The target is a putative pre-16S rRNA nuclease from Aeriscardovia sp.

Target sequence: MKCMGVDLGKRRIGLALGESESLMAWPLRTVEAGGDPFFALDEVSEIAIEEGVGLVAVGLPLNMDGSFGPSARAALRWKEAFEKMVPCRVETADERLTTLSAHRELESMGMRANRHMRVVDQLSAVMILQSAMERERGRKSAGSGQ

Starting minibinder sequence: PLALLEKLFNKHKGDFSPRTASIALVILFDYIDGHDDDDDDDYDDDYDDDEDLQELRAQITALAQDPSKSPEEIFQEAMQLVQDFMQ

Folding the sequences together gives this model.
């Protein structure tokens, strides 16, 4: 099943595609939001429909300490509007732990934090989706009476 | 950036998970974007850049969706495609 990951960044929305059978995810593109992700709502919806995805995972940008801030609240409002515009399932995903561990892996290889900001945006969308697909596989196994 | 990917591959040699391969693809796509000078190619005035990048991304996407390939094979073949593109 083809899936899409969405990272609602401050100025840009990171999009990733993935395959739920292989659990592979990769960057699709970045959509300019101009400071308000609702300006990109139609464009992201068109992309999801055009790609024929069966699941969209929208990142929940919690504060690093896990608190629920304005960005996370805006992400929920965006997700609510988005799921009315697409025929597939739309879920939220907590992005802190998966993105943080991947970010640390990049740093351990010598990539400096301030030099990989573009990579971080793409990585966030990819890791959000990859983790969501792994979670979905675990749910199916449990639900099948394993 | 190719040196970073080689380091990542050697670190996980023989245990190249879908997650690790996904991280590697992110780095590879970032390398492509850095090579193609024009990070703001959302203009519609340069179809050569868009067409070449789109074709390369489509080839890598096809690799990542191939159920017969391991994550390691997907990464190695994607790297070869990028190296050929950069020539």

All structures and effects on binding described here come from computation, and none has been measured.

Round 1 applies Ala3→Ser/Gln65→Ala/Gln83→Glu to the binder, and predicted binding is stronger. Only position 65 touches the target: in helix 4, its glutamine lies against target Glu19 and Trp26, whereas alanine keeps just Trp26. That small change does not explain the gain, but all three mutations carry forward into the incumbent, the best design so far, on which the next round is built and judged.

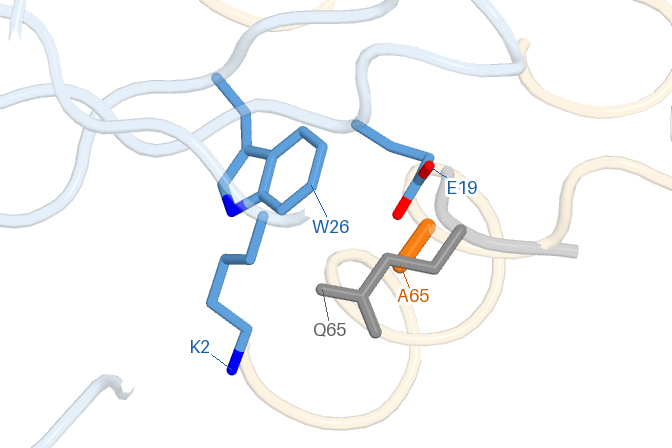
Gln65→Ala beside target Glu19 and Trp26, with the old side chain in gray, the new one in orange and target residues in blue. Dashes in these pictures mark polar contacts in a single prediction; the description keeps to bonds found in a majority of the models.

In round 2, Arg19→Lys/Asp37→Glu/Thr61→Gly is predicted to be neutral, so the incumbent stays. Lysine seems a reasonable substitute in helix 2, keeping the hydrogen bond to target Ser101 and the contact with Met127. Gly61 gives up most of threonine's contact with target Trp26, while the backbone of nearby binder Ala64 gains a hydrogen bond to target Ser22. Loop position 37 is off the interface.

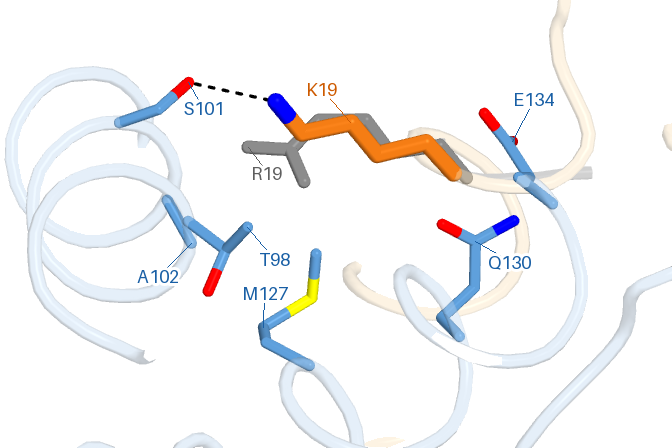
Arg19→Lys with target Ser101, Met127 and Gln130.

Round 3 tries Lys7→Arg/Gly34→Glu/Asp36→Val. Predicted affinity is about the same, and the mutations are dropped. Glu34, in helix 2, forms a salt bridge with target Arg118, which glycine only grazed, yet the set brings no net benefit. Either side chain at position 7 just brushes target Met109, and loop position 36 has no lasting contact.

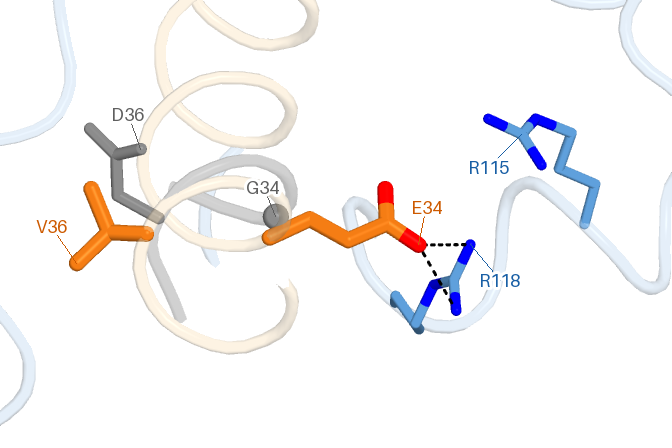
Gly34→Glu and Asp36→Val, shown with target Arg115 and Arg118.

With Lys7→Arg/Ala21→Phe/Ser22→Leu/Gly34→Trp in round 4, predicted binding is much weaker. The variant cannot be placed reliably on the target, leaving only the old contacts as clues. In the incumbent's helix 2, Ala21 rests against target Met24 and Ser22 hydrogen bonds to the backbone of target Ala25. Leucine cannot make that bond, and larger side chains may crowd this close approach.

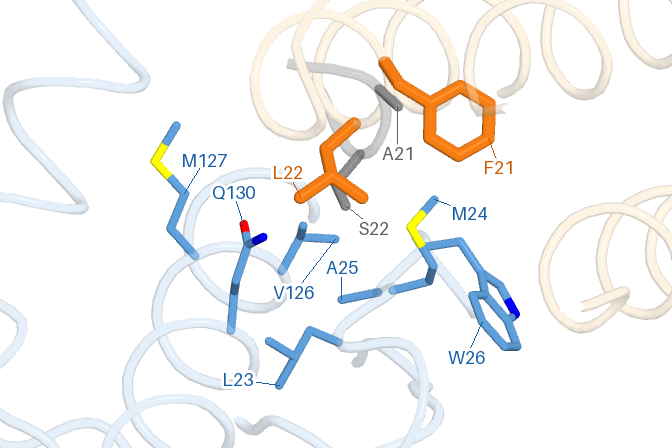
Ser22→Leu and Ala21→Phe with target Met24, Ala25 and Val126.

Round 5 brings Lys11→Asp/Arg57→Ile/Ala64→Gln, and predicted affinity decreases. Lys11, in helix 1, makes a salt bridge with target Glu105 and a hydrogen bond to target Ser108. Aspartate makes neither, and binder His12 also loses its bond to Glu105. Placing an acid near another acid is a plausible cause. Meanwhile, position 57 loses its faint contacts and Gln64 still meets target Trp26.

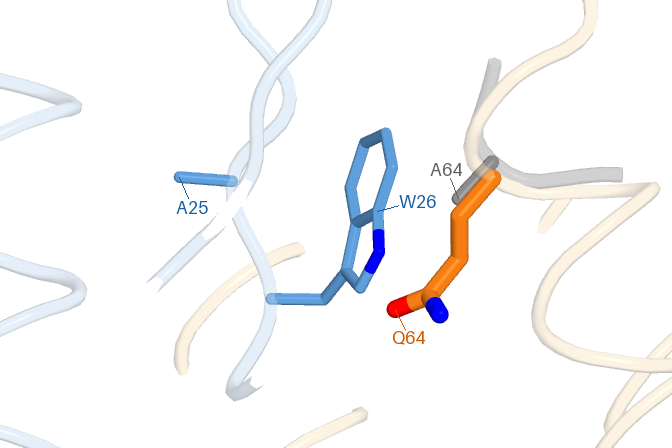
Ala64→Gln next to target Ala25 and Trp26.

Ser22→Phe/Ile27→Tyr/Phe29→Ile/Thr61→Ile, in round 6, is predicted to impair binding severely. No trustworthy bound arrangement emerges. Phenylalanine lacks the hydroxyl that links binder Ser22 to the target backbone, and tyrosine may be too large where Ile27 meets target Leu106. The other mutations alter residues facing target Pro27 and Trp26, so the blame cannot be assigned to one site.

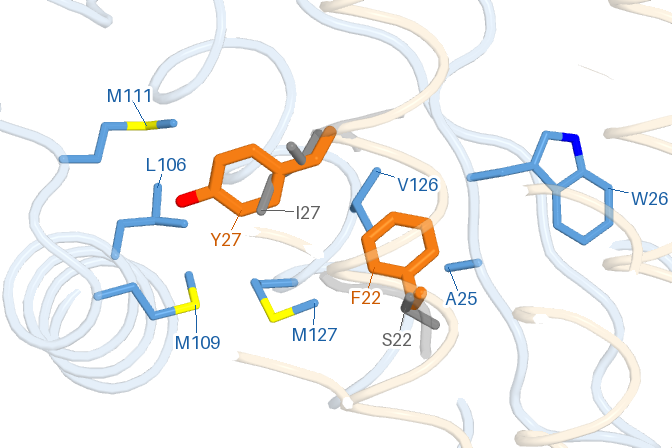
Ser22→Phe and Ile27→Tyr, with the variant overlaid on the earlier design's pose, near target Ala25 and Leu106.

Round 7 introduces Leu8→Tyr/Lys11→Phe/His12→Tyr/Phe29→Gln, which is predicted to be deleterious. Binder Leu8, Lys11 and His12 all engage target Glu105 from helix 1, and none of their aromatic replacements does, although Tyr8 retains target Met109. Gln29 still lies against target Pro27. Together with round 5, this suggests that the polar partners of Glu105 are worth keeping.

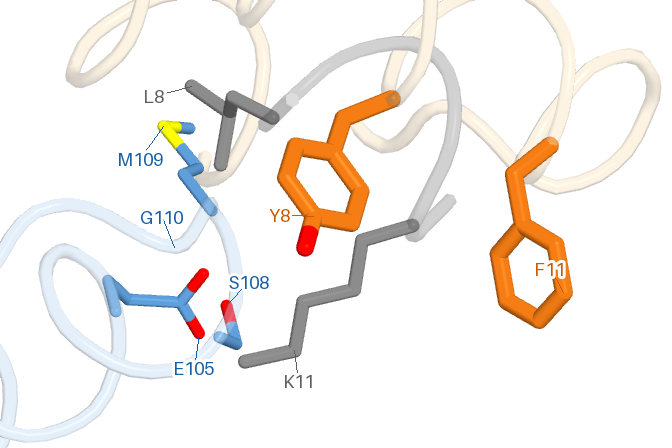
Leu8→Tyr and Lys11→Phe with target Glu105, Ser108 and Met109.

Round 8 makes Arg19→Glu/Val26→Ser/Phe29→Ala, all in helix 2, and predicted affinity decreases sharply. Val26 sits against target Gln122, Leu123 and Val126, while serine reaches Pro27 and Leu123. A hydroxyl in this largely nonpolar patch is probably costly. Glu19 keeps its predecessor's partners and Ala29 still touches target Pro27, but the reversed charge and the missing ring may also matter.

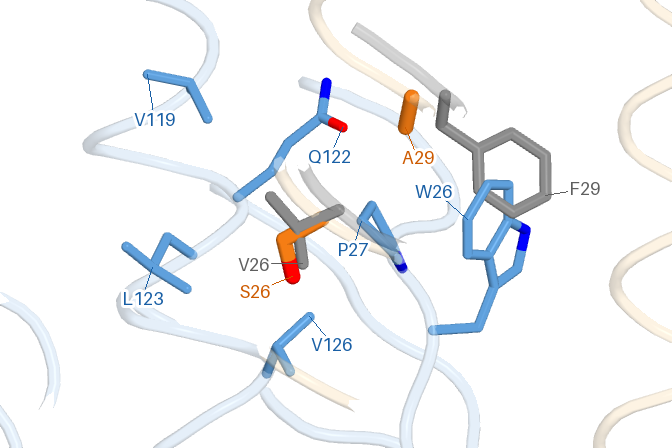
Val26→Ser and Phe29→Ala with target Pro27, Gln122, Leu123 and Val126.

For Ser22→Arg/Ile23→Leu/Val26→Tyr in round 9, predicted binding is far weaker, and the binder's position becomes uncertain. The original residues line one face of helix 2, with Ile23 against target Leu123 and Met127. Arginine and tyrosine are much larger than the serine and valine they replace, and may keep that face from settling onto the target.

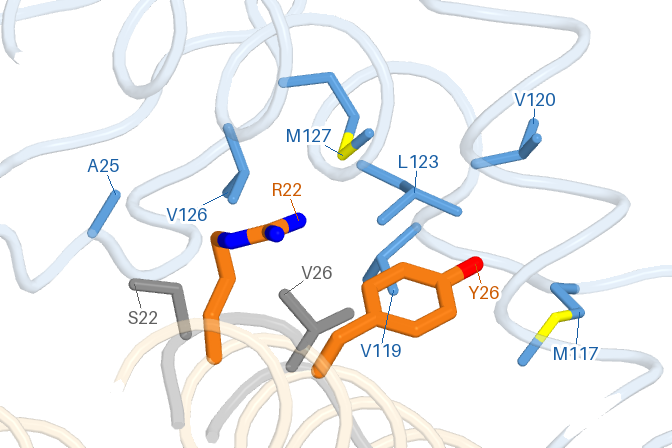
Val26→Tyr and Ser22→Arg with target Ala25, Leu123 and Val126.

Round 10 tests Leu4→Phe/Asp30→Ile/Ala65→Pro, a set predicted to impair binding. Ile30, in helix 2, preserves the contact with target Val119 but cannot reproduce aspartate's salt bridge to Arg118. Phe4 still meets target Met109, and Pro65 still meets Trp26. The lost charge pair is a likely contributor, though proline could strain helix 4, and binder His12 again loses its bond to target Glu105.

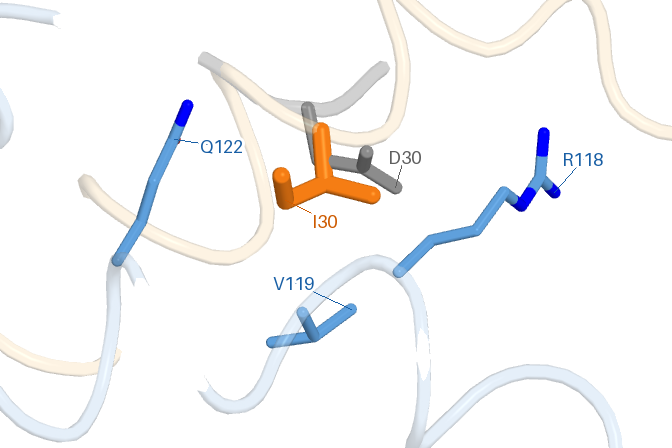
Asp30→Ile beside target Arg118, Val119 and Gln122.

In round 11, Leu25→Phe/Asp30→Glu/Thr61→Ile leaves predicted affinity essentially unchanged, and the incumbent remains. Each replacement does its predecessor's job: Phe25 covers target Met24, Ile61 touches target Trp26, and Glu30 pairs with target Arg118. The contrast with round 10 suggests that negative charge matters more than side-chain length at position 30.

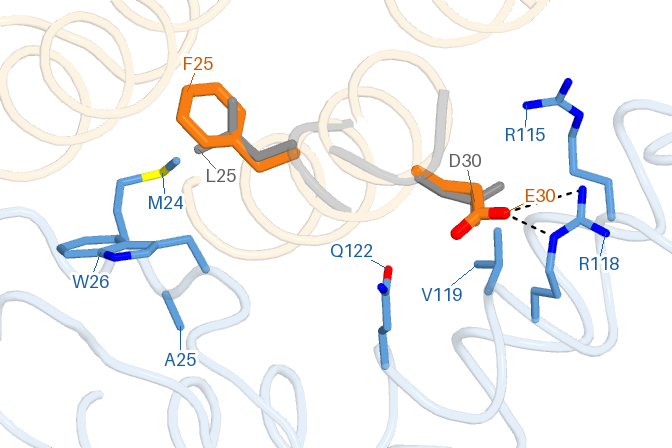
Asp30→Glu and Leu25→Phe with target Met24, Arg118 and Val119.

Leu4→Met/Ala21→Asp/Leu25→Arg follows in round 12 and is predicted to be strongly deleterious. The modelled complex is too uncertain to read new contacts from. In the incumbent, Leu4 touches target Met109, while Ala21 and Leu25 share target Met24. Surrounding that nonpolar methionine with charged groups probably undoes a useful hydrophobic patch.

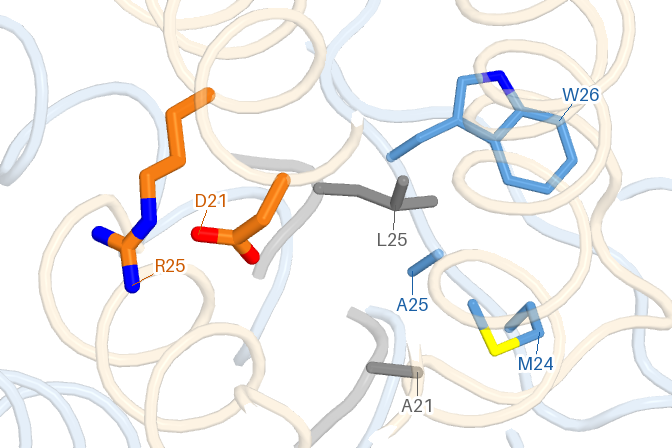
Leu25→Arg and Ala21→Asp near target Met24, Ala25 and Trp26, with the variant superimposed on the earlier design's pose.

Round 13 combines Leu4→Ile/Lys7→Arg/Ile27→Leu/Thr61→Gly, and predicted affinity increases, making this the new incumbent. In helix 1, position 4 shifts from target Met109 to Met111, while Arg7 lies along Met109 and hydrogen bonds to its backbone. Leu27 keeps the contact with target Leu106, now joined by binder Ile23. As in round 2, Gly61 largely leaves target Trp26, and binder Ala64 gains a backbone hydrogen bond to target Ser22. A closer fit around the target's methionines and leucine may explain the gain, but no mutation is isolated, and both Arg7 and Gly61 have appeared in neutral sets.

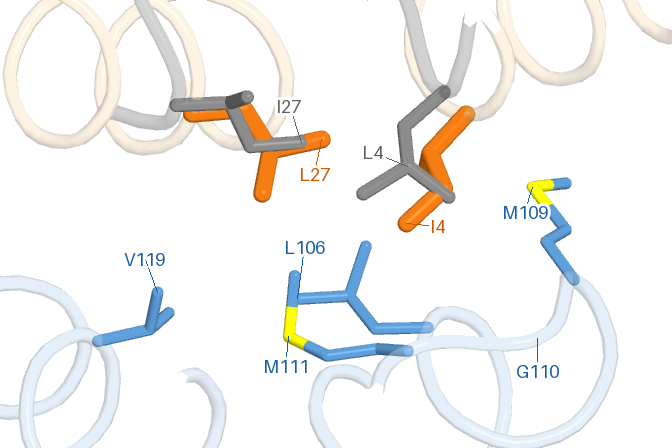
Leu4→Ile and Ile27→Leu with target Leu106, Met109 and Met111.

Round 14 applies Arg19→Ala/Ser22→Asn/Asp49→Val, and predicted binding is weaker. In this incumbent, Arg19 forms a salt bridge with target Glu105 as well as engaging Ser101 and Met127, and alanine loses all of that. Asn22 keeps the bond to target Ala25 and adds others to the Leu23 backbone and Gln130, but binder Ile23 and Leu25 lose nonpolar contacts. Position 49 stays off the interface. The added hydrogen bonds apparently cannot make up for the losses.

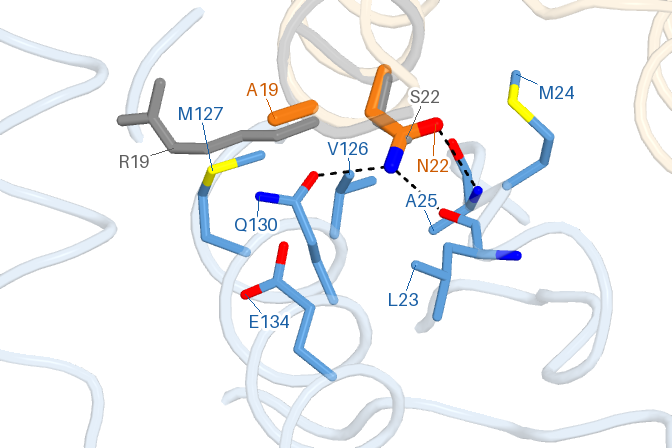
Ser22→Asn and Arg19→Ala with target Leu23, Ala25, Met127 and Gln130.

With Pro18→Met/Val26→Phe/Leu27→Glu in round 15, predicted affinity decreases steeply, and no dependable pose is found. The incumbent's Pro18 touches target Leu23, its Val26 nestles among target Pro27, Gln122, Leu123 and Val126, and its Leu27 meets target Leu106. Phenylalanine may overfill the valine's site, much as tyrosine may have, and glutamate is a poor chemical match for a leucine surface.

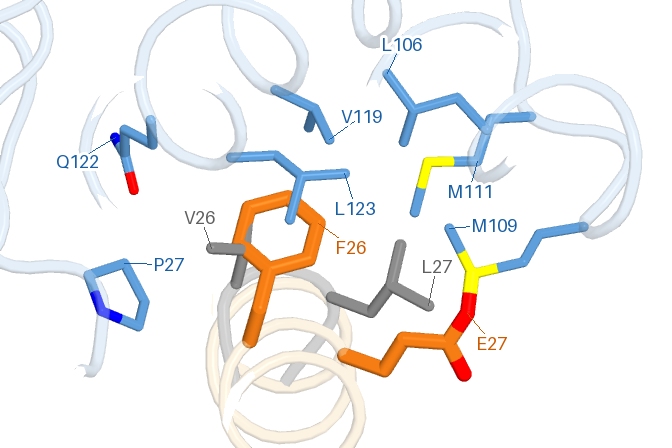
Val26→Phe and Leu27→Glu with target Pro27, Leu106 and Leu123.

Round 16 tries Arg19→Ser/Leu27→Ile/Tyr31→His/Pro67→Ile, which is predicted to be deleterious. The short Ser19 lacks arginine's bonds to target Ser101 and Glu105, echoing round 14. Ile27 still touches target Leu106, but binder Ile23 no longer does, and binder Ala64 loses its backbone hydrogen bond. His31 has no stable contact, and loop residue Ile67 adds target Glu19 to Glu21. Lost reach at position 19 is a plausible cause.

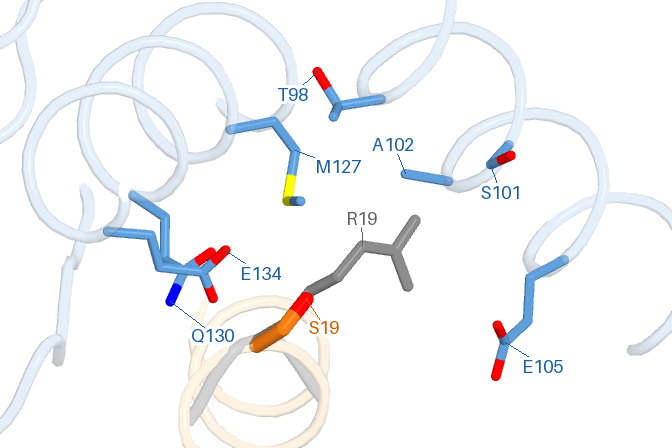
Arg19→Ser with target Ser101, Glu105, Met127 and Gln130.

In round 17, Tyr31→Glu/Gly34→Glu/Gln59→Glu is predicted to improve binding, and the variant becomes the incumbent. Direct contacts explain little: Glu31 and Glu34 only skim target Arg115 and Arg118, respectively, and position 59 remains without a steady partner. Extra negative charge near those arginines may help at a distance, although Glu34 was also in round 3's neutral set. Elsewhere, the backbone of binder Leu27 gains a hydrogen bond to target Arg115, and binder Leu25 and Arg57 settle against target Trp26 and Leu28.

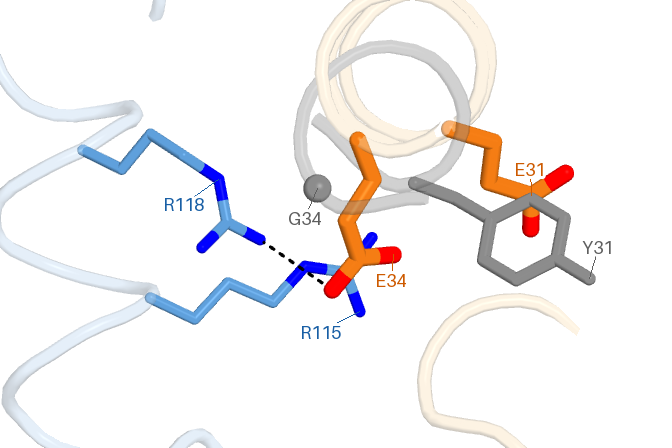
Gly34→Glu and Tyr31→Glu with target Arg115 and Arg118.

That design is the best overall, carrying the mutations of rounds 1, 13 and 17, and its predicted binding is much stronger than that of the starting design.

Final sequence: PLSILERLFNKHKGDFSPRTASIALVLLFDEIDEHDDDDDDDYDDDYDDDEDLQELRAEIGALAADPSKSPEEIFQEAMQLVEDFMQ

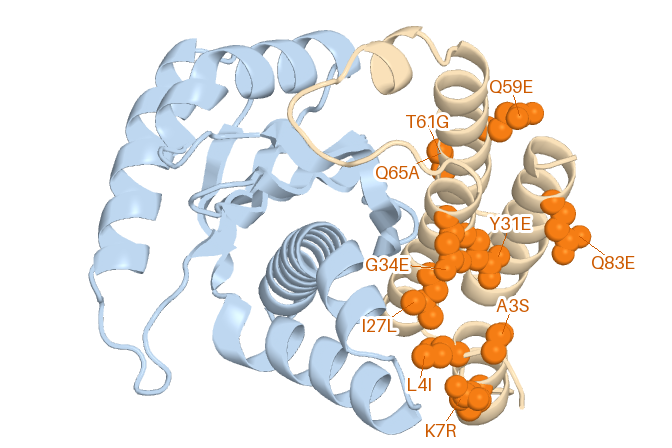
The whole final complex, with the target in pale blue, the binder in pale orange and side chains that differ from the start as orange spheres.

The predictions favor a binder whose helix 2 carries the interface with a closely fitted, mostly nonpolar face, though grouped mutations make each positional preference an inference. Binder position 22 is best kept small and able to hydrogen bond to the backbone of target Ala25, as serine is. Valine suits position 26, against target Leu123 and Val126. Aliphatic residues at 23 and 27 cover target Leu106 and Met127, while alanine at 21 and leucine or phenylalanine at 25 cover target Met24.

Around that core, the predictions favor complementary charges. Target Glu105 is served by binder Lys11, His12 and a long, basic residue at 19 that also reaches target Ser101. Target Arg115 and Arg118 suit an acid at binder position 30, perhaps with more acids nearby. Binder Ile4 and Arg7 fit the stretch from target Met109 to Met111, and position 61 tolerates anything tried from glycine to isoleucine. The changes to avoid are bulk at 22 or 26, polar or charged groups in the nonpolar core, short side chains at 19, and loss of the charged partners at 11 and 30.